# Editing a minibinder against an IclR helix-turn-helix protein

The target was an IclR helix-turn-helix domain-containing protein from Nocardioidaceae.

Target sequence: MSSDTPSKAPPTPFRGREPGAVDNAFAILEQVARSGAGVSAREIAESLGMPRATAYRILKHLVQQEYLVRSPDLSGFALGQRVRNLAGAVAPLDPTGGP

Starting binder: MSRRRTERERRELIFAMDELIDKFAEIIEKNPGEMSAKAIRKEMRKILEKAMKKFKGKQLGKSPLYRIFIKQAEELIEDFAEEADKKDKEDEEQ

Every structure and binding outcome here came from computation, not experiment.

## Ile14Met, Met35Leu and Asp88Glu

Ile14, in the binder's first helix, rested against target Arg70 and Leu74. Binder Met35, in a loop, and Asp88, in the third helix, made no steady target contact.

Compared with the starting design, this mutant was predicted to bind better and became the incumbent, the base for further edits. Met14 kept the same partners, and the other two stayed off the interface. Flexible methionine may have fitted more comfortably, but the contacts did not explain the gain.

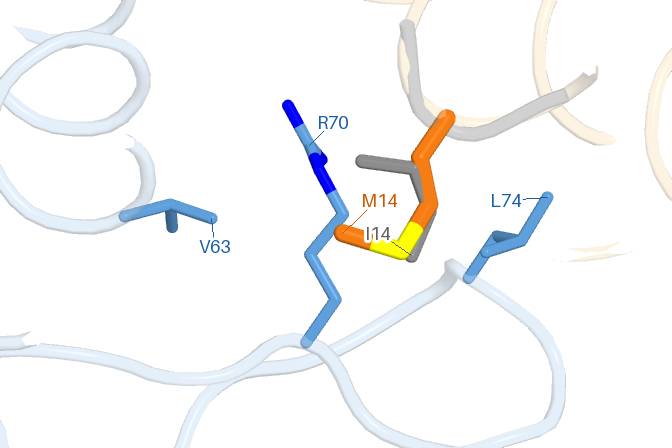
Ile14Met beside target Val63, Arg70 and Leu74, with the old side chain gray, the new one orange and target residues blue. Here and below, any dashes link polar atoms that lie close in one sampled model; the description keeps to bonds found in a majority of the models.

## Glu26Tyr, Phe80Leu and Glu82Tyr

First-helix Glu26 grazed target Arg57. On the third helix, Phe80 lay against target Arg52, Ala53 and Tyr56, and Glu82 formed a salt bridge with target Arg42.

Swapping in these edits left a far weaker predicted binder. Leu80 reached only target Ala53, and neither tyrosine found a steady partner. Binder Glu75 picked up the bridge to target Arg42, but that apparently could not offset the lost packing.

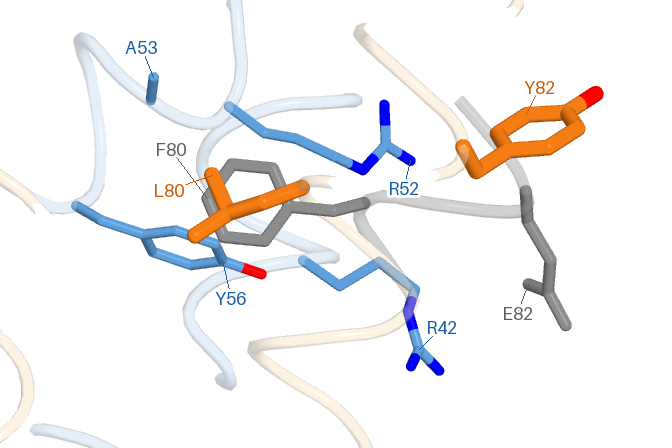
Phe80Leu and Glu82Tyr with target Arg42, Arg52, Ala53 and Tyr56.

## Ile28Tyr, Asp79Trp and Glu83Thr

First-helix Ile28 touched target Ala53. On the third helix, Asp79 bridged target Arg42 and Arg52 and hydrogen-bonded to target Tyr56, while Glu83 hydrogen-bonded to the target backbone at Arg52.

Predicted affinity fell far below the incumbent's, and the mutant could not be placed reliably. Removing two acids from an arginine-rich patch was a plausible cause, as was the added bulk.

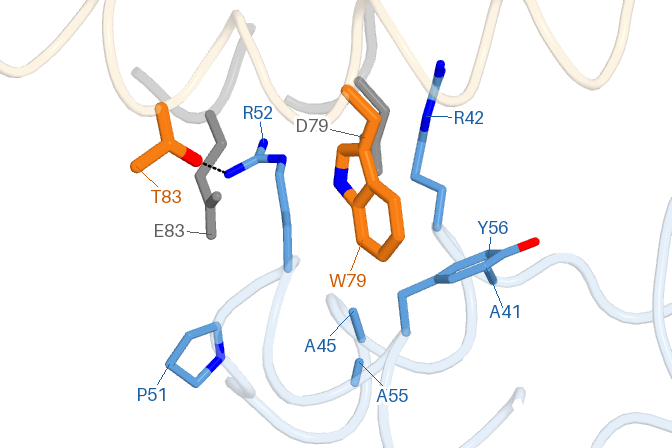
Asp79Trp and Glu83Thr near target Arg42, Arg52 and Tyr56.

## Leu76Asn and Glu83Ile

Third-helix Leu76 leaned on target Tyr56, and Glu83 lay along target Arg52, bonded to its backbone.

Against the incumbent, this mutant's modelled binding was judged much worse, with no trustworthy arrangement of the complex. Polar asparagine probably suited the target's ring poorly, and isoleucine's side chain could not accept a hydrogen bond.

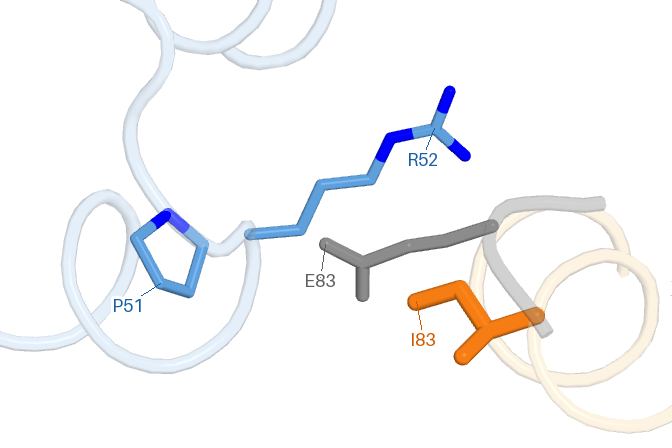
Glu83Ile beside target Pro51 and Arg52.

## Arg10Leu, Ile21Phe and Glu83Trp

On the first helix, Arg10 brushed target Pro72 and Leu74, and Ile21 met target Tyr56. Glu83 held the backbone of target Arg52.

These swaps left a much weaker binder in the prediction. Yet Leu10 settled on target Pro72 and Leu74, Phe21 added target Lys60, Arg70 and Phe77, and Trp83 covered target Pro51 and Arg52. The backbone bond vanished, however, and binder Ala25 and Glu29 stopped packing against target Arg57. Those losses may have outweighed the new contacts.

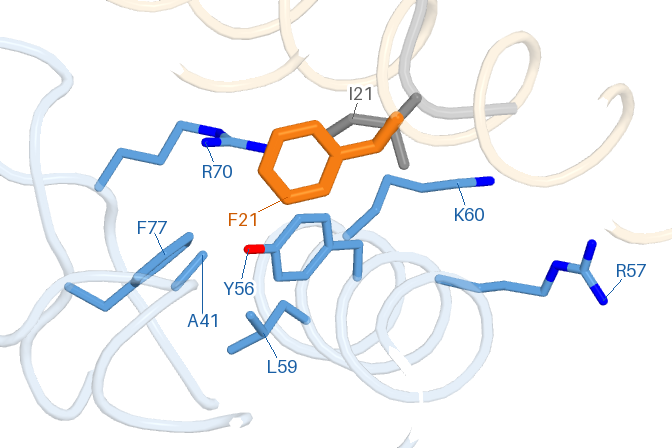
Ile21Phe among target Tyr56, Lys60, Arg70 and Phe77.

## Glu29Trp, Leu76Tyr and Asp79Ile

First-helix Glu29 paired with target Arg57, Leu76 touched target Tyr56, and Asp79 engaged target Arg42, Arg52 and Tyr56.

Computed affinity dropped sharply from the incumbent's, and no dependable binding geometry emerged. Trading salt-bridging acids for nonpolar side chains likely hurt, though the larger ring at binder position 76 could also have contributed.

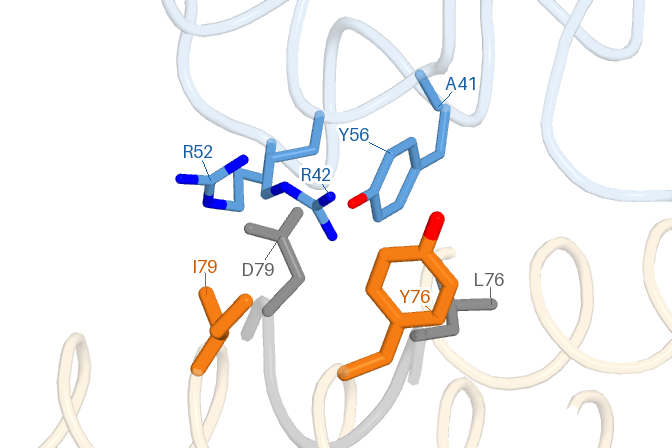
Asp79Ile and Leu76Tyr with target Ala41, Arg42, Arg52 and Tyr56.

## Asp18Glu, Leu76Phe and Phe80Met

First-helix Asp18 touched target Lys60 and bridged target Arg70. Binder Leu76 and Phe80 shared target Tyr56.

This mutant's predicted binding was rated far below the incumbent's. Glu18 lost the bridge, while Phe76 and Met80 kept their predecessors' partners. Binder Ala25 and Ile28 came off target Ala53, and Glu29 lost its packing against target Arg57, suggesting that even conservative edits could unseat the first helix.

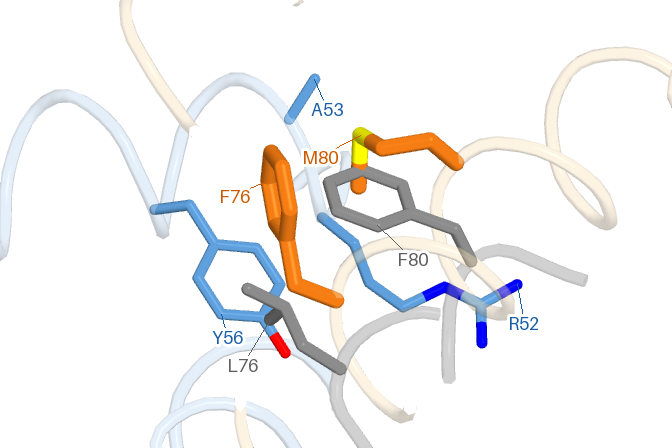
Phe80Met and Leu76Phe beside target Arg52, Ala53 and Tyr56.

## Ile21Thr and Glu26Gln

Binder Ile21 sat against target Tyr56, while Glu26 only skimmed target Arg57.

Introducing the pair weakened predicted binding. Thr21 still met the ring, but Gln26 had no steady partner. Binder Met17 gained target Arg70, and Ala25 lost target Arg57. Smaller, more polar threonine probably covered the tyrosine less well, although the lost negative charge could also have mattered.

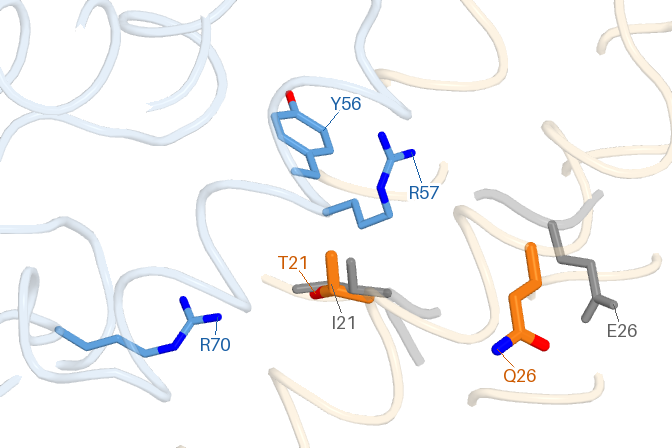
Ile21Thr and Glu26Gln with target Tyr56, Arg57 and Arg70.

## Glu75Ile and Glu82Asp

On the third helix, Glu75 had no lasting target contact, and Glu82 bridged target Arg42.

Expected affinity rose, making this mutant the incumbent. Asp82 kept the bridge and also packed against that arginine, while Ile75 stayed off the interface. The shorter acid may have made a snugger pair, but neither edit was tested alone.

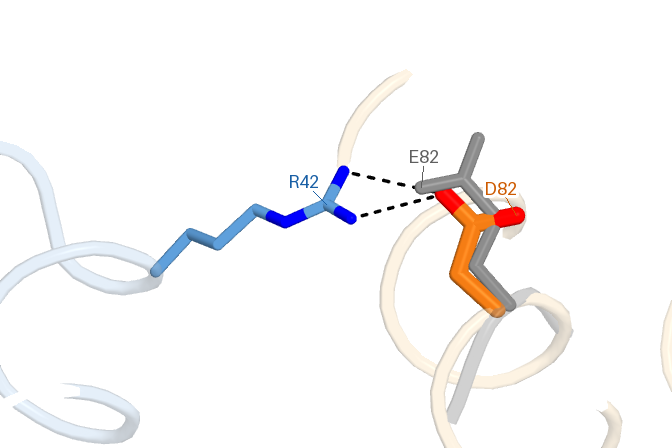
Glu82Asp beside target Arg42.

## Arg10Phe, Asp18Phe and Ile68Asn

In the new incumbent, Arg10 hydrogen-bonded to the backbone of target Arg70 and touched target Pro72. Asp18 met target Lys60, and third-helix Ile68 met target Asp73.

This mutant's computed binding was judged better, and all three edits were carried forward. Phe10 spread across target Arg70, Ser71, Pro72 and Leu74, and Phe18 across target Lys60, Val63 and Gln64. Asn68 made only glancing contact, while binder Leu65 gained target Leu74. Broader packing by the two rings was the likeliest benefit.

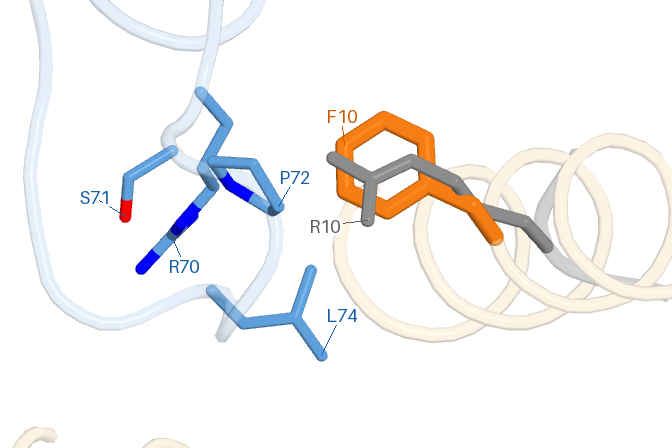
Arg10Phe with target Arg70, Ser71, Pro72 and Leu74.

## Phe10Met, Asp82Ile and Lys86Leu

Phe10 covered target Arg70 and the following loop, Asp82 bridged target Arg42, and third-helix Lys86 sat near the like charge of target Arg52.

Making these swaps produced a weaker predicted binder. Met10 retained only target Pro72, and neither Ile82 nor Leu86 held a steady contact. Any relief from repulsion was apparently outweighed by the lost packing and salt bridge.

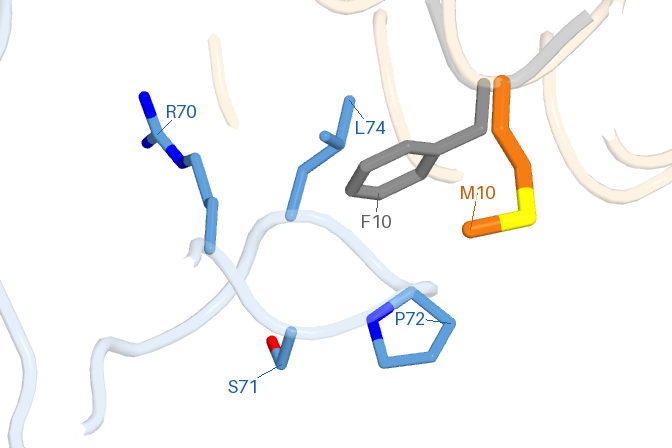
Phe10Met with target Arg70, Ser71, Pro72 and Leu74.

## Glu29Trp, Phe69Trp and Phe80Glu

Glu29 bridged target Arg57, third-helix Phe69 grazed target Leu74, and Phe80 nestled against target Arg52, Ala53 and Tyr56.

Modelled affinity fell steeply relative to the incumbent, and the binder's placement was uncertain. Despite the nearby arginine, glutamate was probably a poor substitute for a ring lying against nonpolar surfaces, though the tryptophans could have shared the blame.

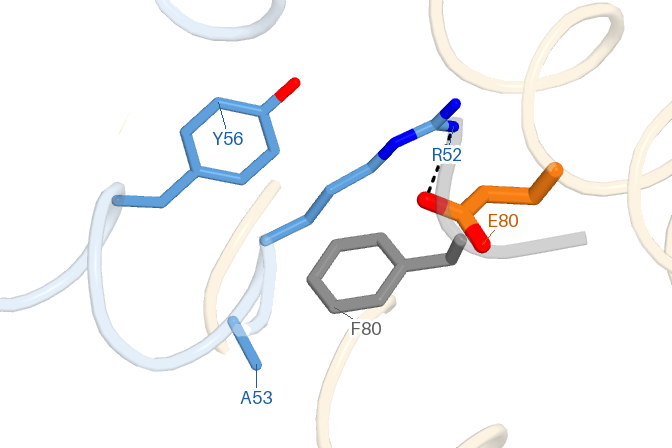
Phe80Glu beside target Arg52, Ala53 and Tyr56.

## Ala25Val, Phe80Tyr and Glu83Lys

First-helix Ala25 was tucked against target Ala53 and Arg57, while Phe80 and Glu83 both contacted target Arg52.

Set against the incumbent, this mutant was predicted to bind far worse, and no convincing complex emerged. Lysine likely brought repulsion from target Arg52 in place of a hydrogen bond. Valine's branches and tyrosine's hydroxyl may also have fitted poorly.

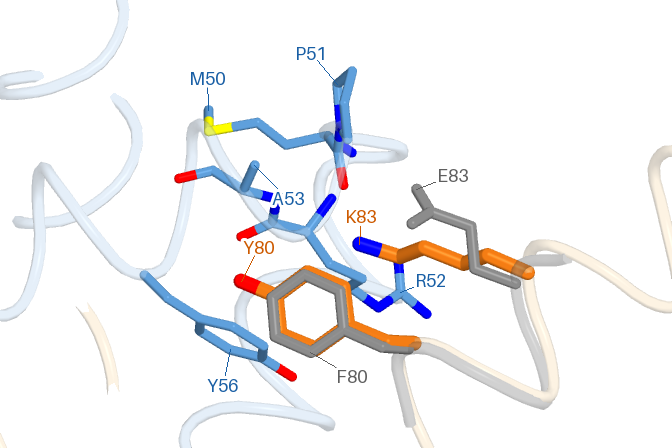
Phe80Tyr and Glu83Lys near target Pro51, Arg52, Ala53 and Tyr56, with the mutant laid onto the incumbent's pose.

## Phe10Leu, Phe80Gln and Asp82Tyr

Phe10 lay over the target's Pro72 loop, Phe80 over the target's Tyr56 patch, and Asp82 paired with target Arg42.

Exchanging all three left much weaker predicted binding and no reliable docking position. Giving up two interface rings and a salt bridge probably loosened both ends of the site.

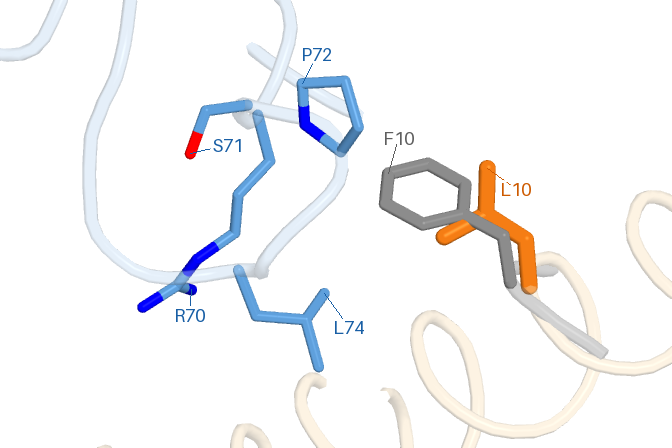
Phe10Leu near target Arg70, Ser71, Pro72 and Leu74, with the mutant overlaid on the incumbent's pose.

## Ser2Pro and Ala25Ser

Ser2, at the start of the first helix, had no steady target contact. Ala25 touched target Ala53 and Arg57.

Predicted affinity held about level, so the incumbent stayed. Ser25 only brushed target Arg57, and binder Asp22 lost its bridge to that residue. New packing by binder Ile21 on the same arginine, and by Leu13 on target Leu74, may have compensated.

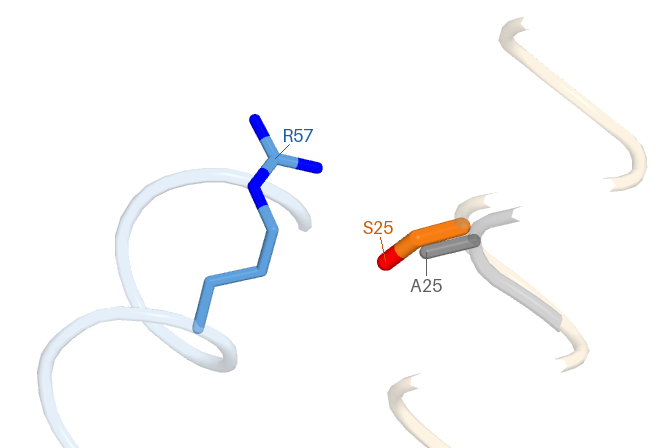
Ala25Ser beside target Arg57, with the old binder laid onto the new pose.

## Phe18His, Glu26Asp and Glu29Met

Phe18 covered target Lys60, Val63 and Gln64. Binder Glu26 grazed target Arg57, which binder Glu29 bridged.

This mutant's computed binding was judged roughly equal to the incumbent's, and its edits were not kept. His18 retained target Lys60 and Val63, Met29 met target Ala53, and Asp26 took over the bridge to target Arg57. That arginine seemed able to use an acid from either helical turn.

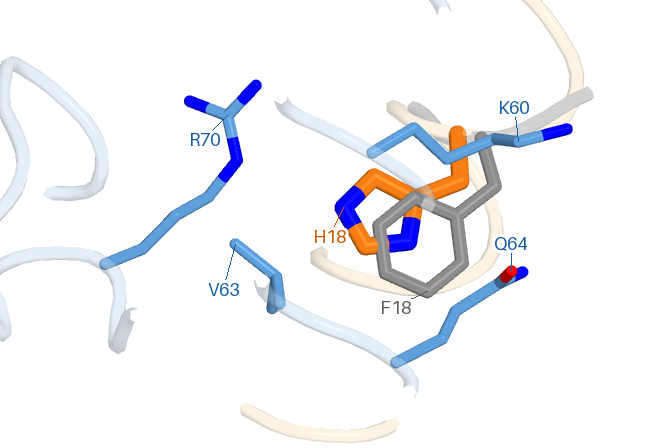
Phe18His with target Lys60, Val63, Gln64 and Arg70.

## What the target wanted

The best design carried Arg10Phe, Ile14Met, Asp18Phe, Met35Leu, Ile68Asn, Glu75Ile, Glu82Asp and Asp88Glu. It was predicted to bind far better than the start, with a confidently modelled interface.

Final binder: MSRRRTEREFRELMFAMFELIDKFAEIIEKNPGELSAKAIRKEMRKILEKAMKKFKGKQLGKSPLYRNFIKQAEILIEDFADEADKKEKEDEEQ

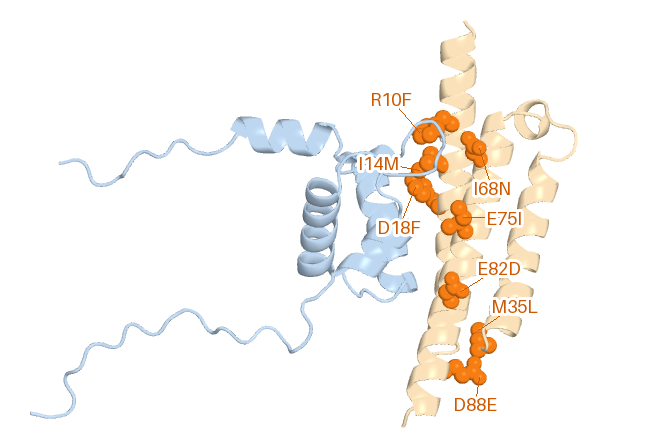
The final complex, with the target pale blue, the binder pale orange and side chains that differ from the start as orange spheres.

Because edits came in groups, each position's preference remained an inference. On the binder's third helix, the predictions favored acids facing the target's arginines: Asp79 for target Arg42 and Arg52, Asp82 for target Arg42, and Glu83 for the backbone of target Arg52. They also favored a closely fitted hydrophobic group of binder Ile21, Leu76 and Phe80 around target Tyr56.

On the first helix, they favored Phe10 and Met14 against target Arg70 and Leu74, and a ring at position 18 over target Lys60 and Val63. Binder position 25 suited a small side chain, with Asp22 and an acid at 26 or 29 meeting the charges of target Lys60 and Arg57.

The predictions argued against stripping the third helix's interface acids or resizing the hydrophobic group. Every mutant that altered binder Leu76, Asp79, Phe80 or Glu83 fared far worse, even when bulkier side chains reached more of the target.